# Side-chain changes in a minibinder against calpastatin

The target was calpastatin from Actinomycetes, possibly a single domain of the protein.

Target sequence: MTDDSPDLERFVRAQDAGGTYASALTELRAGTKRGHWMWFVLPQVSGLGRSETARTYAVSGLREARAYLRHPILGPRLRECADALDALDTDDPVRVLGPVDATKLRSSMTLFELAARDPEDAAPFARVLDHFFEGRRDDATTGILGS

Starting binder sequence: PFFTLAEFLERLRRQPPGSEARDTLLAYSFEDVLESASDPEFDALEEVLRDPALRARFRRFYGSHIADLAELARRRGNPRRLRQYEALRRVLAR

Here is the predicted structure of the unmutated complex.
């Protein structure tokens, strides 16, 4: 069984509800987020936010992030979102996502880059970090994962 | 939370233009501060946002995110928070 202990289904349910994933991908490709999907589509490591929503959709650590990447629905979707972002002409993440979600994007891409098995699997996330953040990883994320 | 609502708003007031997008504490603390806020604190927030400069900055940084929070409160069946977030959105629209 490749998908184990954490309840990854919560992400699938949130993404499938009301066509949320399809809308998110369309908005990323257009370069302007309009919908309410950041927590479920580009998740971040546990410990960054303390709200009920942040805790519900937080990825508990590298084990869950690796399972997310191996998941037959979630992994391909995350890579698809990363590729859509890297394809944009703008390098301003605030223009695409607004200031709060731009910070969350950096946190998310840092998490999944660290969770990837090898450089080839990490590349989609690394490209987003290079494209929008000058290659700067999120120290808050690496700090949580290193403890 | 890291900040009370008052401390959060003071930090937001002090930030130079553009720096808020890079302040991880402000980005992640916003949800915590609003989730922890008492009903009197929500009422006080509306009063503090009578300052047009602070209202404009708050709207610019958090306006769309408050819509996200309202939608999530609706999905979870939390009508008290939904009413508070919707009221806040109305204040910001002024």
């Amino acid at each position: 069984m490749t998908d184990d202990s954490p309840d990854l289904e919560r992400f699938v349910r949130a993404q499938d509800a009301g066509g949320t994933y399809a809308s998110a991908l369309t908005e990323l490709r257009a370069g302007t987020k309009r919908g309410h999907w950041m927590w479920f589509v580009l998740p971040q490591v546990s410990g960054l936010g303390r709200s009920e929503t942040a805790r519900t959709y937080a990825v508990s650590g590298l084990r869950e992030a690796r399972a997310y990447l191996r998941h037959p629905i979630l992994g391909p979707r995350l890579r698809e979102c990363a590729d859509a972002l890297d394809a944009l002409d703008t390098d301003d993440p605030v223009r695409v996502l607004g200031p709060v979600d731009a910070t969350k994007l950096r946190s998310s891409m840092t998490l999944f880059e660290l969770a990837a098995r090898d450089p080839e699997d990490a590349a989609p996330f690394a490209r987003v970090l290079d494209h929008f953040f000058e290659g700067r990883r999120d120290d808050a994320t690496t700090g949580i994962l290193g403890s | 939370p890291f900040f009370t609502l008052a401390e959060f708003l003071e930090r937001l007031r002090r930030q130079p233009p553009g720096s808020e997008a890079r302040d991880t504490l402000l980005a992640y603390s916003f949800e915590d501060v609003l989730e922890s806020a008492s009903d009197p604190e929500f009422d006080a927030l509306e009063e503090v946002l009578r300052d047009p400069a602070l209202r404009a900055r708050f709207r610019r940084f958090y306006g769309s995110h408050i819509a996200d929070l309202a939608e999530l409160a609706r999905r979870r069946g939390n009508p008290r928070r939904l009413r508070q977030y919707e009221a806040l959105r109305r204040v910001l629209a002024r």

All structures and binding outcomes described here were computed rather than measured.

## Design 1: E35G and E71S

Binder Glu35, in helix 2, lay against target Ser51 and Glu52 and hydrogen-bonded to the Glu52 backbone, despite their like charges. Binder Glu71, in helix 4, touched target His36. With E35G and E71S, the binder was predicted to grip the target worse, so the starting sequence remained the working design. The variant could not be placed reliably. Shortening either side chain may have cost contacts, and glycine may also have loosened the helix.

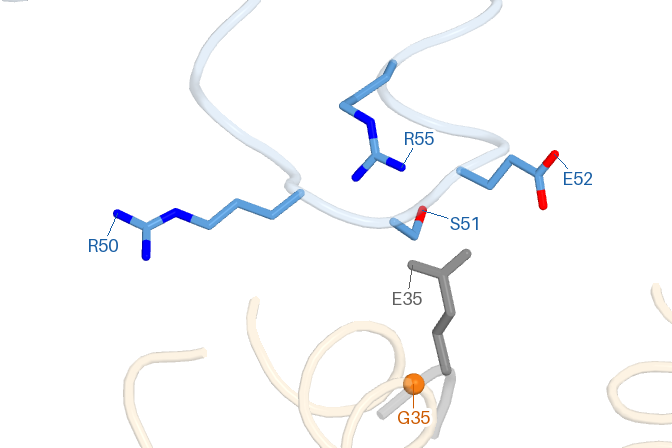
E35G overlaid on the earlier pose, with the old side chain gray, the new residue orange, and target Arg50, Ser51, Glu52 and Arg55 blue. Only one of the repeated predictions is pictured each time, with dashes for its possible hydrogen bonds; only those that persist from model to model count as bonds in the text.

## Design 2: D32W

Binder Asp32, in helix 2, rested against target Arg50 and hydrogen-bonded to the backbone of Arg50 and Ser51. With D32W in place, the calculations suggested weaker binding. No dependable pose emerged. A bulky indole probably could not replace a small carboxylate as a partner for this loop's backbone.

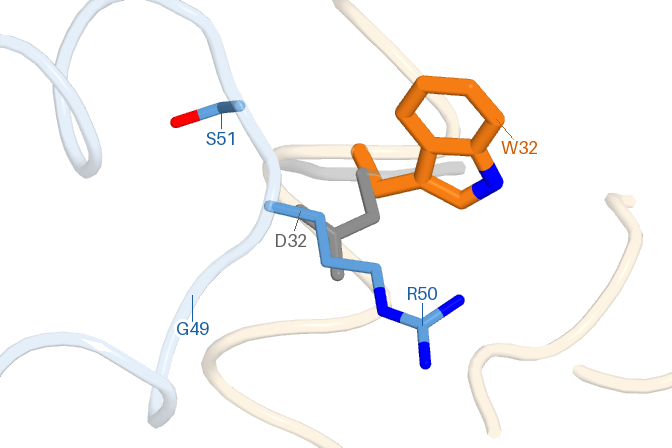
D32W beside target Gly49, Arg50 and Ser51.

## Design 3: E35R

E35R reversed the charge of binder Glu35, which sat close to the acidic target Glu52 and bonded to its backbone. Predicted binding after this change deteriorated sharply. The binder's position was uncertain, leaving no contacts to explain the result. The glutamate's backbone hydrogen bond may have mattered more than the nearby repulsion.

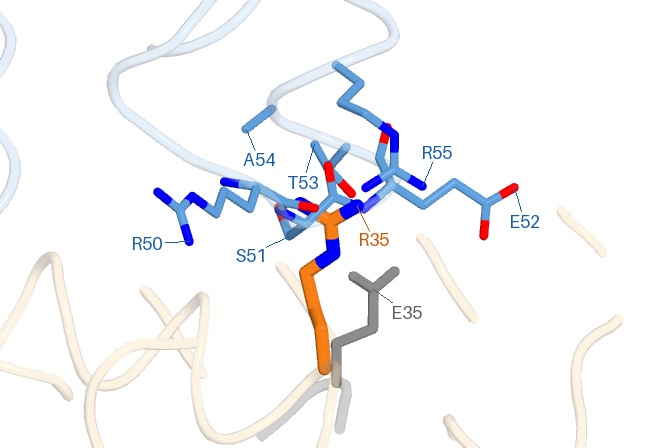
E35R overlaid on the earlier pose, near target Ser51, Glu52 and Arg55.

## Design 4: E31G and D32A

Binder Glu31, in helix 2, hydrogen-bonded to target Trp39 and Ser51 and formed a salt bridge with Lys104, while binder Asp32 held the adjacent target loop. Versus the working design, the E31G and D32A variant was computed to bind worse. It had no well-defined pose. Removing both carboxylates plausibly dismantled a polar network, although their separate contributions were not resolved.

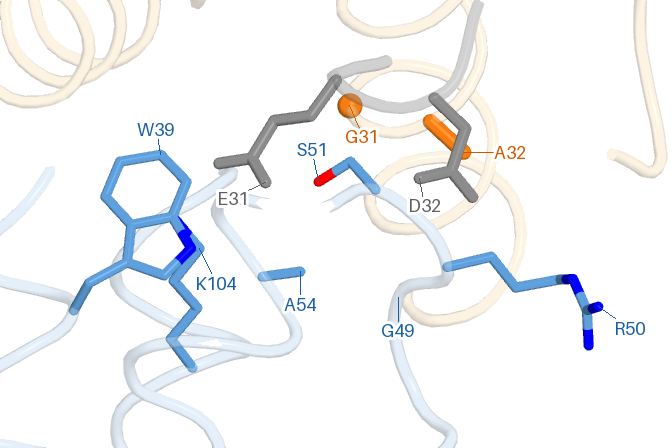
E31G and D32A with target Trp39, Arg50, Ser51 and Lys104.

## Design 5: F2V and D68N

Binder Phe2, in the N-terminal loop, leaned on target Arg50. Binder Asp68, in helix 4, formed a salt bridge with target Lys33, hydrogen-bonded to His36 and touched Trp39, with the target's acidic Asp101 nearby. As for F2V and D68N, the binder ended up with weaker predicted binding. Its placement was unreliable. Loss of the charge pair, the aromatic contact or both could have been responsible.

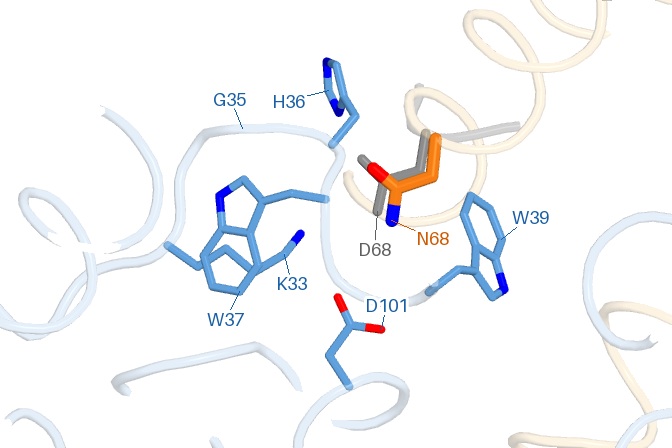
D68N among target Lys33, His36, Trp39 and Asp101.

## Design 6: L72M

Binder Leu72, in helix 4, packed against target Trp39 and Thr53. By the model's reckoning, the L72M variant was a far stronger binder, and it became the working design. Met72 touched the same two residues, while binder Tyr28 lost a hydrogen bond to target Gln44, so the contacts alone did not explain the gain. The flexible, unbranched methionine may have fitted the surface beside the tryptophan more closely.

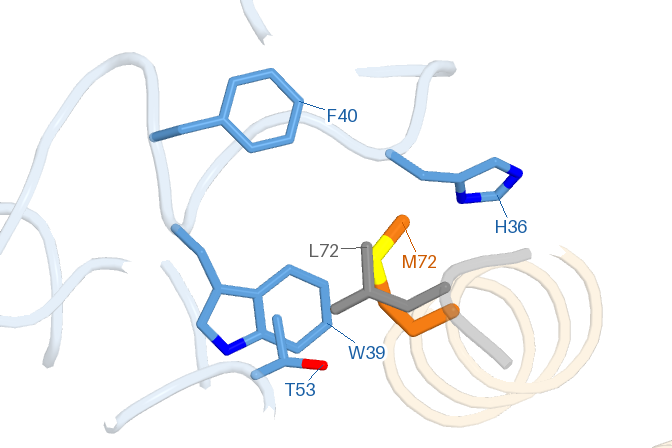
L72M with target His36, Trp39, Phe40 and Thr53.

## Design 7: Y28P

Binder Tyr28, in helix 2, contacted target Leu48, Thr103 and Lys104 and hydrogen-bonded to Ser107. With Y28P, the modelled grip on the target was far worse. Proline made no lasting contact, and binder Glu20 lost its salt bridges to target Arg106 and Arg136. The likely causes were removal of the ring and its hydroxyl, together with proline's tendency to distort a helix.

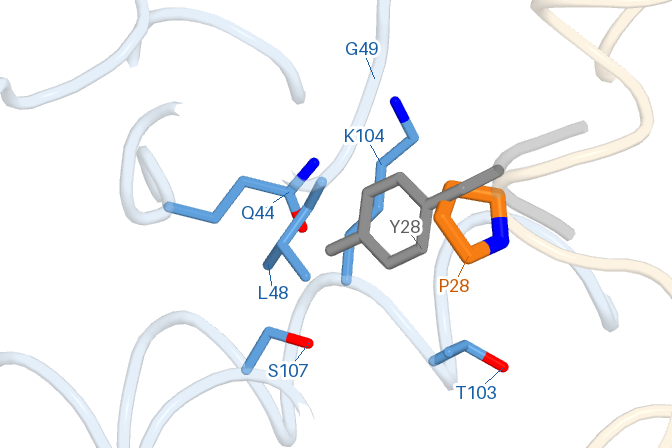
Y28P with target Leu48, Thr103, Lys104 and Ser107.

## Design 8: E31I

Binder Glu31 linked target Trp39, Ser51 and Lys104 through polar interactions. With E31I in place, the binder was expected to bind much more weakly. Ile31 touched only target Val100, and the salt bridges of binder Glu20 disappeared. A hydrocarbon side chain presumably left the target's hydrogen-bond donors and lysine charge without their partner.

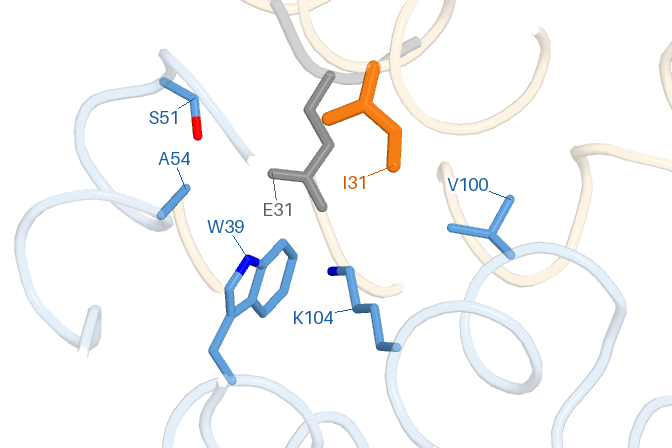
E31I with target Trp39, Ser51, Val100 and Lys104.

## Design 9: E31Q

E31Q kept the shape of binder Glu31 but removed the charge that paired with target Lys104. Computed binding after this change deteriorated. Gln31 hydrogen-bonded to target Ser51 and Lys104 and still lay against Trp39, but lacked the salt bridge and the hydrogen bond to Trp39. The milder loss than with isoleucine suggested that an amide could do part of the carboxylate's job.

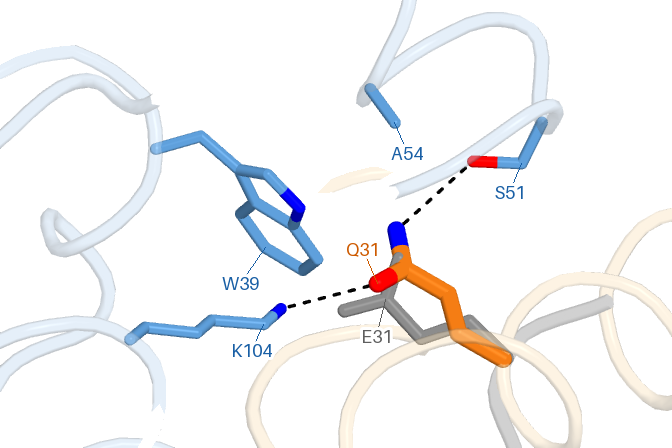
E31Q with target Trp39, Ser51, Ala54 and Lys104.

## Design 10: Y28W and E35N

Binder Tyr28 lay among target Leu48, Thr103 and Lys104 and bonded to Ser107, while binder Glu35 engaged target Ser51 and Glu52. Versus the working design, Y28W with E35N was predicted to bind far worse. No trustworthy pose was obtained. Tryptophan may have been too large, or asparagine too short to reach the target backbone, but the changes were not tested separately.

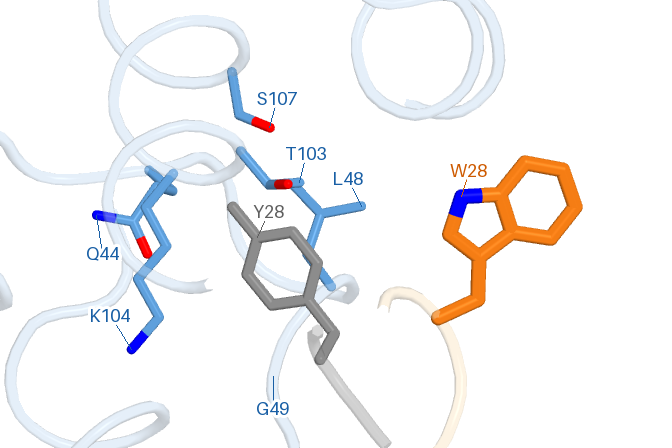
Y28W overlaid on the earlier pose, near target Leu48, Thr103, Lys104 and Ser107.

## Design 11: P1A and D32N

Binder Pro1 had no persistent target contact, and binder Asp32 rested on target Arg50. As for P1A and D32N, modelled binding ended up far weaker. Ala1 remained free and Asn32 still touched Arg50, but binder Tyr28 lost contact with target Lys104, and binder Glu35 lost its backbone hydrogen bond. Removing a negative charge beside the arginine was a plausible cause, though an effect of P1A could not be excluded.

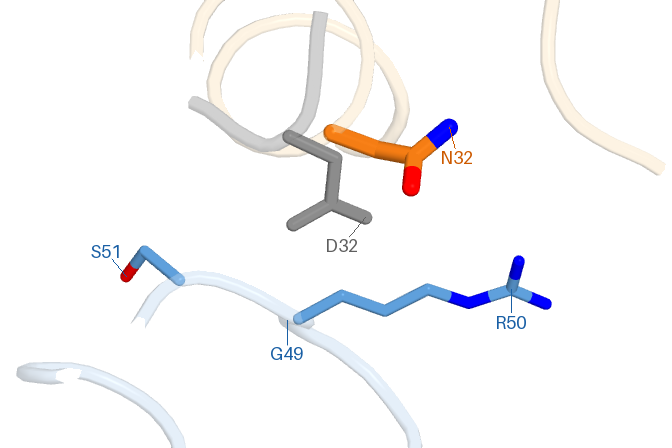
D32N beside target Gly49, Arg50 and Ser51.

## Design 12: R76K

Binder Arg76, in helix 4, lay against target Glu52 and Thr53, forming a salt bridge with Glu52 and hydrogen bonds with Thr53 and Thr56. By the model's reckoning, the R76K variant was a far weaker binder than the working design. The pose shifted, Lys76 met target His36 instead, and binder Glu31 lost its hydrogen bond to target Trp39. Positive charge alone was apparently insufficient, perhaps because lysine lacked arginine's broad, flat end.

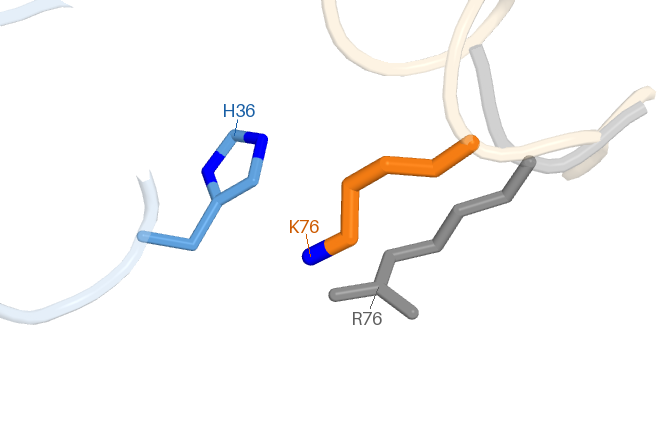
R76K near target His36, with the earlier binder overlaid on the new pose.

## Design 13: D23I

Binder Asp23, in helix 2, only grazed target Thr103. With D23I, the binder was predicted to hold the target less well. Ile23 was just as peripheral, so local contacts offered no explanation. Binder Glu20 lost its salt bridge to target Arg136, which might have reflected an indirect effect.

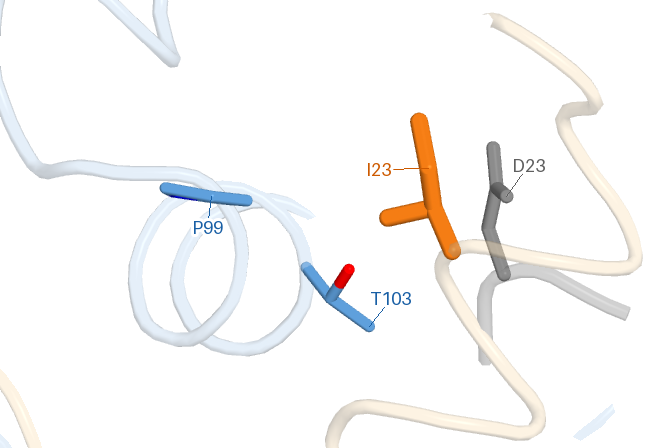
D23I near target Pro99 and Thr103.

## Design 14: A27N

Binder Ala27, in helix 2, sat against target Val100 and Thr103. With A27N in place, the calculations pointed to much weaker binding. The complex had no reliable arrangement. A site that suited a methyl group probably had too little room for a larger, polar amide.

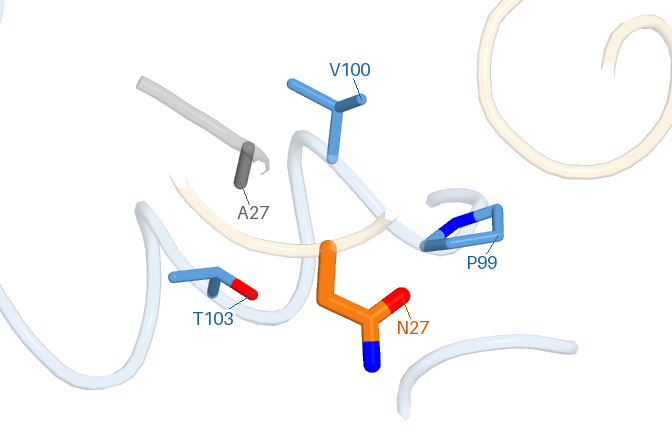
A27N overlaid on the earlier pose, near target Pro99, Val100 and Thr103.

## Design 15: F61W

Binder Phe61, in helix 4, rested on target Pro99. Predicted binding after F61W remained comparable, and the change was not carried forward. Trp61 met the same proline, suggesting that either aromatic ring could cover it and that extra size added little.

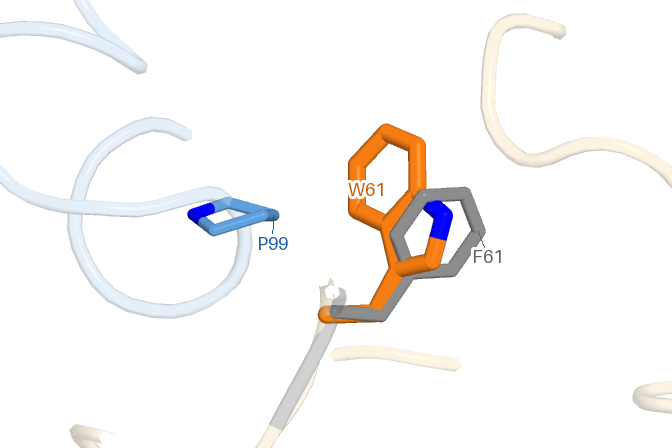
F61W beside target Pro99.

## Design 16: R60Y and R76F

In helix 4, binder Arg60 scarcely reached target Pro99, whereas binder Arg76 made polar contacts with target Glu52, Thr53 and Thr56. Versus the working design, R60Y with R76F was computed to bind better, and both changes were kept. Tyr60 settled against Pro99, and Phe76 covered Glu52, Thr53 and Thr56 without the former salt bridge or hydrogen bonds. Taken with the lysine result, this suggested that a flat surface mattered more than charge at position 76. Neither change could be credited alone, however.

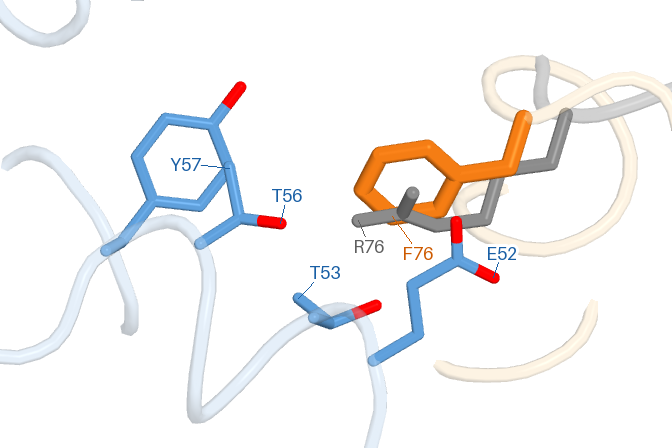
R76F with target Glu52, Thr53, Thr56 and Tyr57.

## Design 17: S64Q and Y85F

Neither binder Ser64, in helix 4, nor binder Tyr85, in helix 5, touched the target consistently. By the model's reckoning, the S64Q and Y85F variant was a stronger binder, and it became the working design. Gln64 hydrogen-bonded to the backbone of target Lys33, while Phe85 still made no stable contact. Glutamine's longer reach was a plausible explanation, although Y85F might have contributed through the binder's own fold.

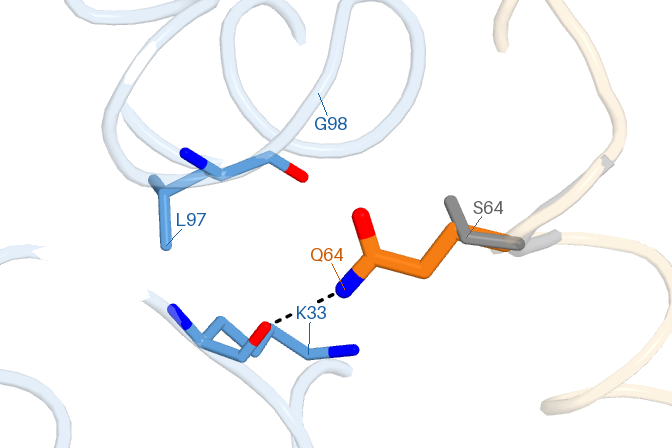
S64Q with target Lys33, Leu97 and Gly98.

## Combined changes: R60Y, S64Q, L72M, R76F and Y85F

Design 17 was the best overall, with a confidently modelled interface and far better predicted binding than the starting sequence.

Final binder sequence: PFFTLAEFLERLRRQPPGSEARDTLLAYSFEDVLESASDPEFDALEEVLRDPALRARFRYFYGQHIADLAEMARRFGNPRRLRQFEALRRVLAR

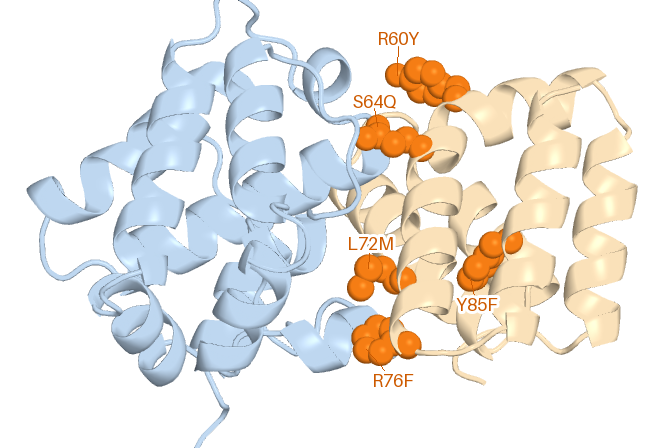
The final complex, with the target pale blue, the binder pale orange and the side chains that differ from the start as orange spheres.

## What the predictions favored

Binder helices 2 and 4 carried most of the interface. On helix 2, the predictions favored a small Ala27 against target Val100 and Thr103, and Tyr28 lying by target Leu48 and Lys104 while bonding to Ser107. They also favored acidic binder residues: Glu31 for target Trp39, Ser51 and Lys104, and Asp32 and Glu35 for the target backbone from Arg50 to Glu52.

On helix 4, the clearest preference was for methionine at 72, which in the final model lay against target Trp39, Phe40 and Thr53. Phenylalanine and tryptophan at 61 served similarly over target Pro99. Paired changes gave less direct support for binder Asp68 and Gln64 near target Lys33, and for binder Phe76 over target Glu52, Thr53 and Thr56. Binder Tyr60 and Phe85 also arrived in favorable pairs, but neither was among the final interface contacts.

The predictions argued against proline at binder position 28, a larger polar residue at 27, isoleucine at 23 and removal of the helix 2 carboxylates at 31, 32 and 35. They also disfavored two seemingly reasonable substitutions near target Glu52: reversing the charge of binder Glu35, and exchanging arginine for lysine at binder position 76.